User: Which surface does this minibinder cover on its target, a ubiquinol-cytochrome C chaperone-domain-containing protein from Mucoromycotina?

Target: MGYYTISSTAIQVSHELYALCARQAEERCDFYVTACDLPDNYQTWFAITQLHVWMLMVRLRAEKDSKIYTQELVNRLFEDVEERMRGHGISGRIVVGYIKDLIAQFHGSVVTYDEGMCKDDPVLAAALW

Starting binder: VFSELVDEAERVFKDPKEDGESPETRKELRSILKKGLKFLTKESLSKEEIVVIIEILGIAIILLA

Folding the sequences together gives this model.
Amino acid sequence: MGYYTISSTAIQVSHELYALCARQAEERCDFYVTACDLPDNYQTWFAITQLHVWMLMVRLRAEKDSKIYTQELVNRLFEDVEERMRGHGISGRIVVGYIKDLIAQFHGSVVTYDEGMCKDDPVLAAALW
Amino acid sequence: VFSELVDEAERVFKDPKEDGESPETRKELRSILKKGLKFLTKESLSKEEIVVIIEILGIAIILLA
């Protein structure tokens, strides 16, 4: 009875939502980048993946308790980012630095995407690059 | 309304090689983007509808880039 909290529900839902994003993003990343290696393709993968996460954030803004759900969704993104970096043999010290840079990039992209959405402007499409 | 967006996207995405070369294709992609974002922010959507809309929007945004 008392096991279900908003945080526990948000964690479960965020895993499902991120899994959907990640699958769709990987399909598009393969289309854009053929037979590619990690450094350049990682930025492309991240750009596409964060776009999908941003779209889910937009949807979550219409929901009650959106801040908690949004934070957990972003947590899932950067957990995957770290897992992928470690899976490619990047050392933990270097991973921390890359994560910090990607967090800054993510926040900047969210601002730019939100601006483009409000203006119905091709700027939204250009924000990927 | 939802089925109208899906039909429009299927028609436009049928020939993705025309991205950026045709003013008509770019206009249609912007229309899909505008409608899809409006649905995403304002409509009560099922889980299945959300998945479809996000797929449509992702493709449209990448083709416009």

Advisor: It covers a helical, largely hydrophobic face that includes target Leu20, Tyr32, Leu51 and Met55, along with charged Glu16 and Arg28. The binder uses mainly its second and third helices and serves as our first reference. All structures and binding outcomes here are computer predictions, not measurements.

User: What does Glu55→Asp + Ile59→Asn do in the binder's third helix?

Advisor: Predicted affinity decreases, and the reference stays. Glu55 forms a salt bridge with target Arg28, which Ile59 only grazes. The variant has no reliable pose, so it is only a guess that the shorter aspartate cannot reach.

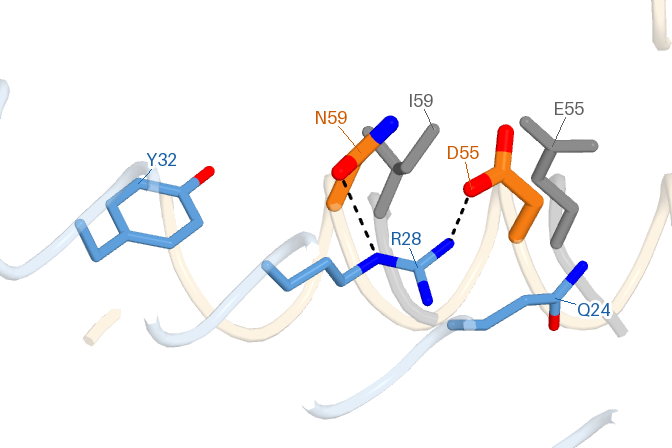
Glu55→Asp + Ile59→Asn near target Gln24, Arg28 and Tyr32, with old side chains gray, new ones orange and target residues blue. Here and below, any dashes link polar atoms that lie close in one sampled model; the text follows the consensus of the predictions, so the two can differ.

User: And Lys34→Arg + Ile61→Phe?

Advisor: Predicted affinity holds about level, so neither is kept. In the second helix, Arg34 loses the lysine's contact with target Asp120. Phe61 keeps target Leu51 but trades Leu128 for Trp54 and Met55, so gains and losses may cancel.

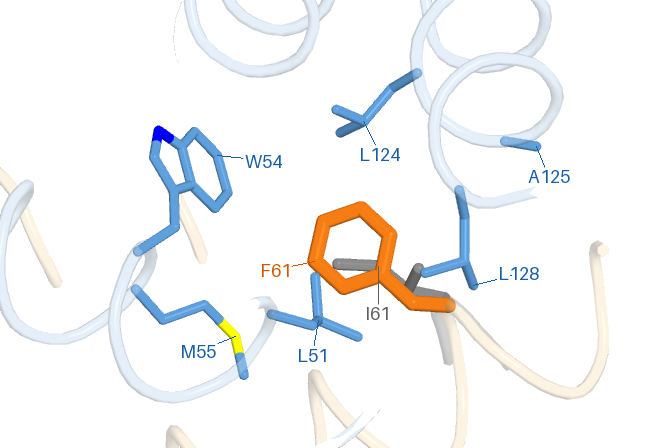
Ile61→Phe beside target Leu51, Trp54, Met55 and Leu128.

User: What about Val51→Ala + Ile59→Met?

Advisor: Predicted affinity increases, making this the reference. Ala51 still touches target Leu20. The longer, flexible Met59 reaches target Phe31 and adds a backbone hydrogen bond to Tyr32, a plausible source of the gain, though the mutations come together.

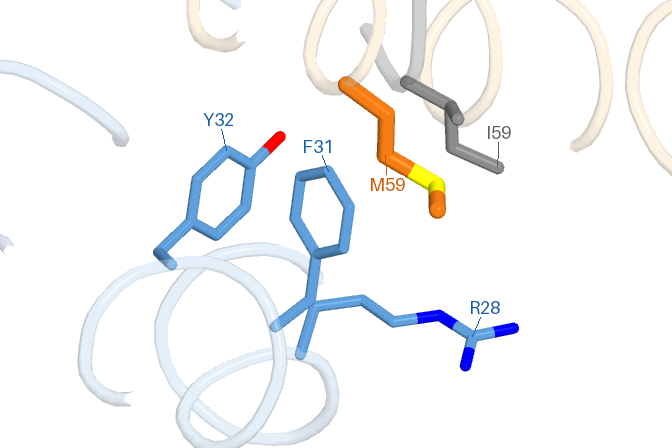
Ile59→Met near target Arg28, Phe31 and Tyr32.

User: How does Arg30→Gln + Gly58→Met fare?

Advisor: It decreases predicted affinity and is dropped. Gln30 gives up a salt bridge to target Asp121. Met58 presses against target Tyr32, Ile48, Leu51, His52 and Met55, where glycine makes little contact, but binder Ile54 loses target Leu20 and its hydrogen bond to His52. The bulk may displace the helix.

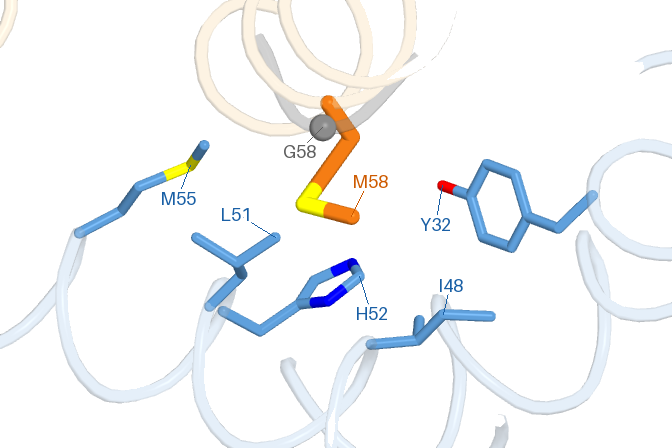
Gly58→Met among target Tyr32, Ile48, Leu51, His52 and Met55.

User: Next, Lys34→Phe + Ile50→Lys?

Advisor: Predicted affinity decreases sharply, leaving no trustworthy pose, and both are discarded. In the reference, Lys34 brushes target Asp120, and Ile50 lies by target Leu20, Leu56 and Arg59. A positive charge between leucines and an arginine could be costly.

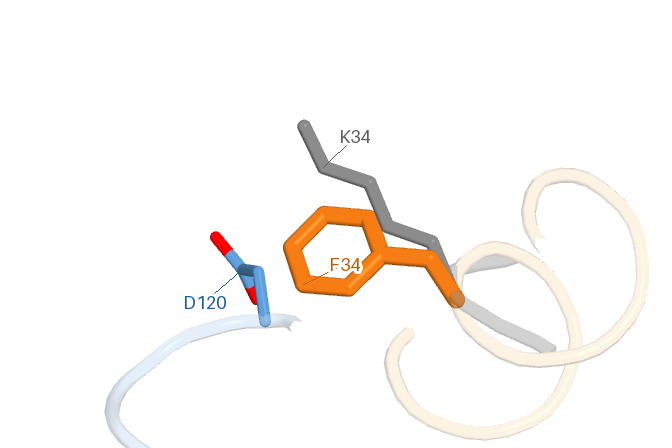
Lys34→Phe near target Asp120, overlaid on the reference pose.

User: What happens with Leu37→Phe + Ile62→Phe?

Advisor: This pair increases predicted affinity and is carried forward. In the second helix, Phe37 keeps target Met117 and adds Trp54 and Met55. In the third, Phe62 retains target Tyr32, Cys36, Ile48, Leu51 and Trp129 while adding Leu38, Ala47 and Leu128. The rings probably fill these hydrophobic spaces more completely.

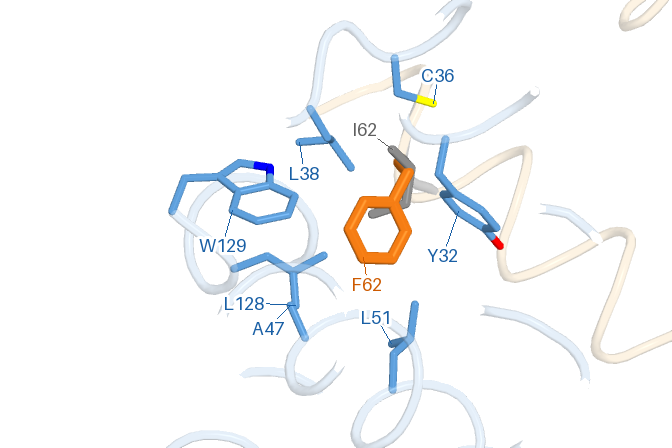
Ile62→Phe among target Tyr32, Cys36, Leu38, Ala47, Leu51, Leu128 and Trp129.

User: And Phe37→Ile + Ala65→Ile?

Advisor: A large decrease in predicted affinity leaves the reference in place. Phe37's ring rests on target Trp54, Met55 and Met117, and terminal Ala65 on Trp129. Isoleucine might underfill the first site or crowd the second, but no dependable pose settles it.

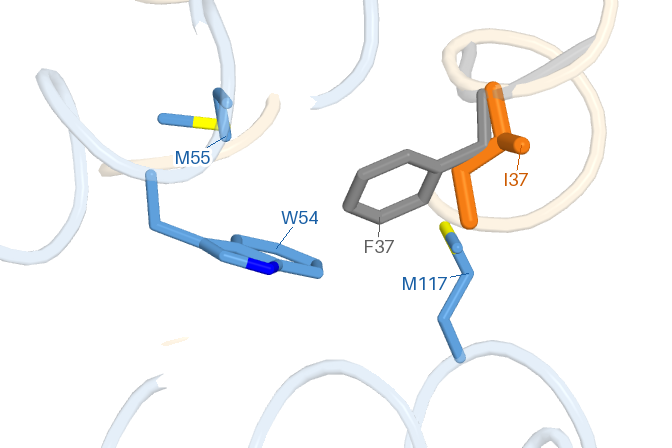
Phe37→Ile near target Trp54, Met55 and Met117, overlaid on the reference pose.

User: How about Ile61→Arg + Leu63→Pro?

Advisor: Predicted affinity decreases steeply, with no credible pose, so neither stays. Ile61 normally meets target Leu51, and Leu63 covers target Phe31, Ala35 and Cys36. Arginine may bury a charge, while proline tends to break helices.

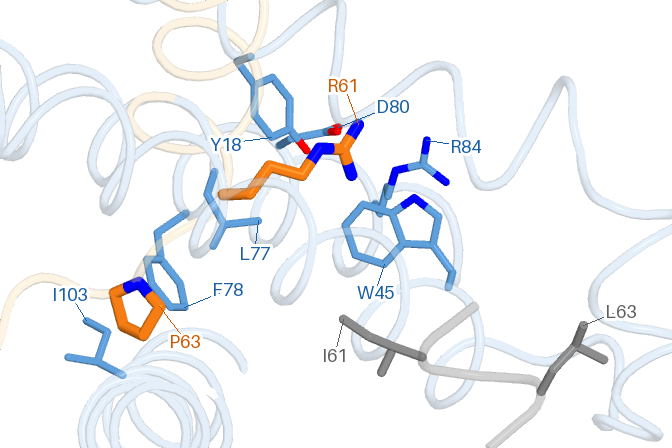
Ile61→Arg + Leu63→Pro overlaid on the reference pose, with target residues including Tyr18, Trp45 and Leu77.

User: What comes of Met59→Ile + Phe62→Leu?

Advisor: Predicted affinity decreases, and the reference stands. Ile59 keeps target Phe31 but loses the hydrogen bond to Tyr32. Leu62 holds only Tyr32 from the ring's former pocket, which suggests it fills that space poorly.

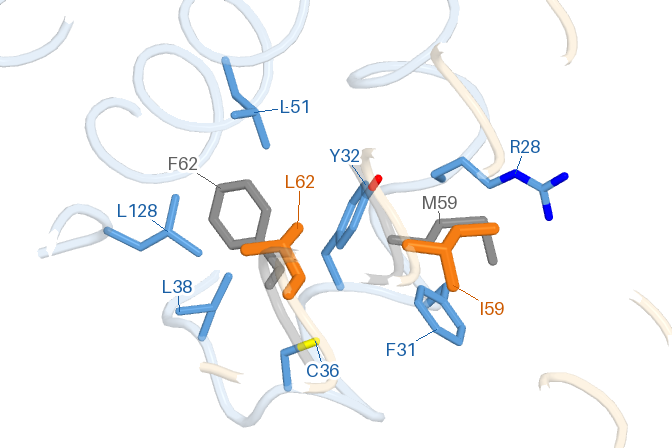
Met59→Ile + Phe62→Leu near target Phe31, Tyr32, Cys36, Leu38 and Leu51.

User: And Arg30→His + Ile50→Val + Ile54→Arg?

Advisor: These greatly decrease predicted affinity and are set aside. In the reference, Arg30 has no stable contact and Ile50 only light ones, whereas Ile54 nestles against target Leu20, His52, Met55 and Leu56. A charge there is the likeliest cause, though the variant's pose is unresolved.

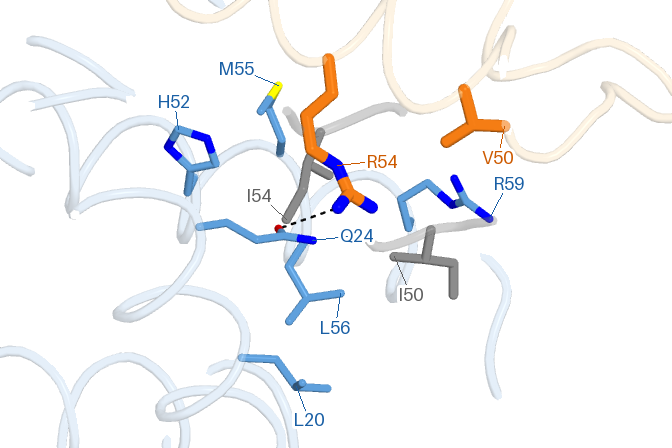
Ile50→Val + Ile54→Arg near target Leu20, His52, Met55, Leu56 and Arg59.

User: What about Thr41→Trp + Lys42→Trp, where the second helix ends?

Advisor: Predicted affinity decreases, so both go. Trp41 packs against target Val58 and Met117, beyond threonine's light touch, while position 42 still finds no lasting partner. Binder Phe37 loses target Met55, and binder Leu40 its hydrogen bond to target Arg59, perhaps because the bulk shifts them.

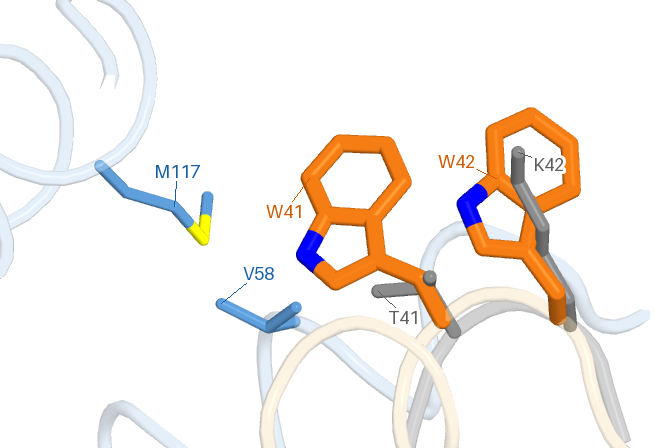
Thr41→Trp + Lys42→Trp near target Val58 and Met117.

User: And Thr41→Ile + Lys42→Asp + Glu43→Pro?

Advisor: Here predicted affinity increases, and the reference takes all three. Ile41 skims the target as threonine does. In the loop, the backbone hydrogen bond to target Arg59 passes from position 43 to Asp42, and binder Leu40 and Ile50 gain packing on target Val58 and Arg59, respectively. Proline may stiffen the turn, and aspartate may suit the nearby arginine better than lysine.

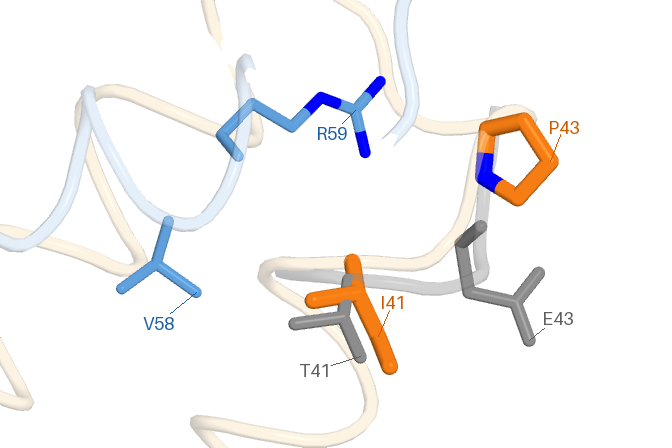
Thr41→Ile + Glu43→Pro near target Val58 and Arg59.

User: What does Glu8→Lys + Lys47→Ile + Val52→Glu do?

Advisor: Predicted affinity is essentially unchanged, and none is adopted. Positions 8 and 52 make no sustained contact before or after. Ile47 keeps target Leu20 but forfeits the salt bridge to Glu16, suggesting that bridge is dispensable.

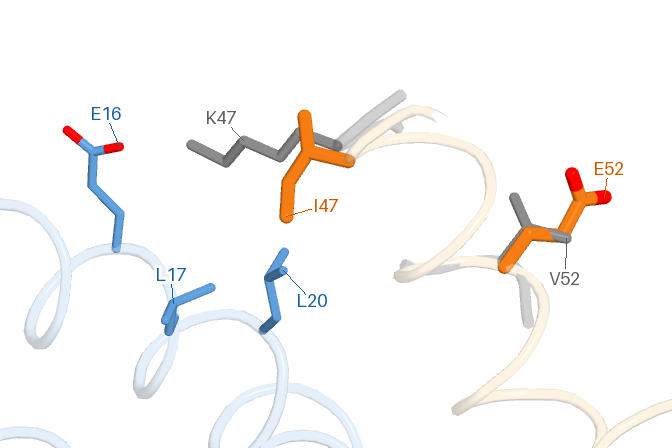
Lys47→Ile + Val52→Glu near target Glu16, Leu17 and Leu20.

User: How does Pro16→Ala + Met59→Phe turn out?

Advisor: With an increase in predicted affinity, it becomes the reference. In the first helix, Ala16 lets go of target Phe31 and Ala35, while neighboring Lys17 picks up Phe31. Phe59 keeps methionine's contacts and adds packing on target Tyr32, and binder Glu55 gains a hydrogen bond to target Gln24. Aromatic packing may help, but its share is unclear.

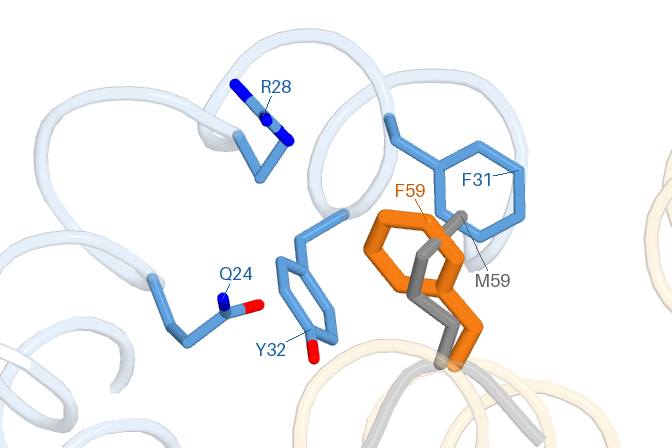
Met59→Phe near target Gln24, Arg28, Phe31 and Tyr32.

User: And Lys17→Arg + Gly58→Ala?

Advisor: Predicted affinity decreases substantially, so the reference is retained. Arg17 touches target Phe31 and Ala35 as lysine does, and Ala58 has glycine's faint contacts, which explains little. However, binder Ile54 again loses target Leu20 and the hydrogen bond to His52, as in the Met58 round, hinting that position 58 has no room for a side chain.

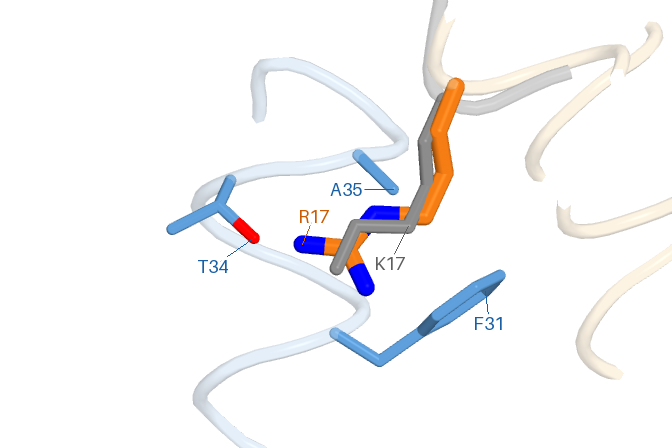
Lys17→Arg near target Phe31, Thr34 and Ala35.

User: What about Phe59→Met + Leu63→Ala + Ala65→Gln?

Advisor: Predicted affinity stays about the same, and these are not kept. Met59 matches the ring's contacts here, so phenylalanine may not be essential. Ala63 keeps target Phe31 but loses Ala35 and Cys36, possibly offset by Gln65 settling against target Trp129.

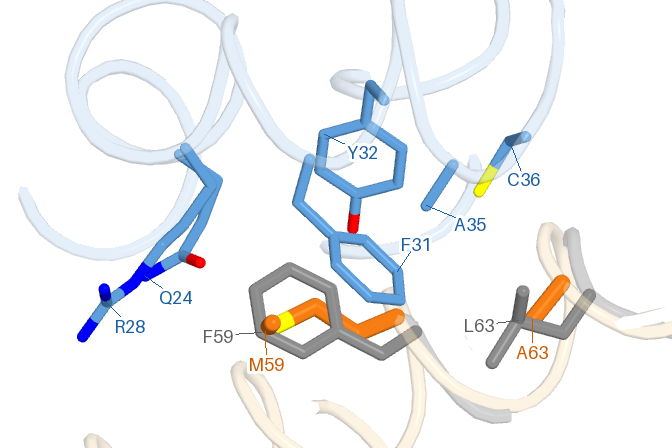
Phe59→Met + Leu63→Ala near target Arg28, Phe31, Tyr32, Ala35 and Cys36.

User: Which design is best overall?

Advisor: The reference from the Pro16→Ala + Met59→Phe round, with a confidently modelled interface and far higher predicted affinity than the start. It carries Pro16→Ala + Leu37→Phe + Thr41→Ile + Lys42→Asp + Glu43→Pro + Val51→Ala + Ile59→Phe + Ile62→Phe.

Final binder: VFSELVDEAERVFKDAKEDGESPETRKELRSILKKGFKFLIDPSLSKEEIAVIIEILGFAIFLLA

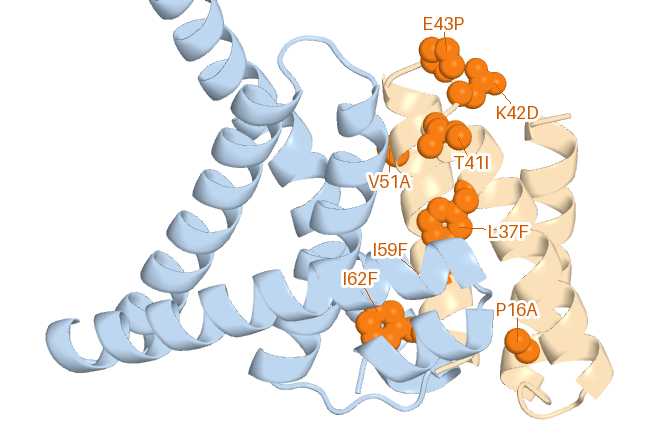
The final complex, with the target pale blue, the binder pale orange and side chains that differ from the start as orange spheres.

User: So what does this target want from a binder?

Advisor: The predictions favor well-fitted hydrophobic side chains, though grouped mutations leave individual credit uncertain. They favor binder Phe62 in the pocket around target Tyr32 and Leu51, Phe37 against target Trp54 and Met117, and phenylalanine or methionine at binder position 59 beside target Phe31. Binder Leu40, Ile54 and Leu57 cover target Met55, with a hydrophobic residue at binder position 61 on target Leu51.

Among polar contacts, they favor binder Glu55 reaching target Gln24 and Arg28, and an Asp42–Pro43 loop beside target Arg59. They disfavor replacing binder Gly58, positive charges at 50, 54 or 61, proline at 63, and paired tryptophans at 41 and 42. Extra contacts seem to help only when they leave the neighboring packing largely intact.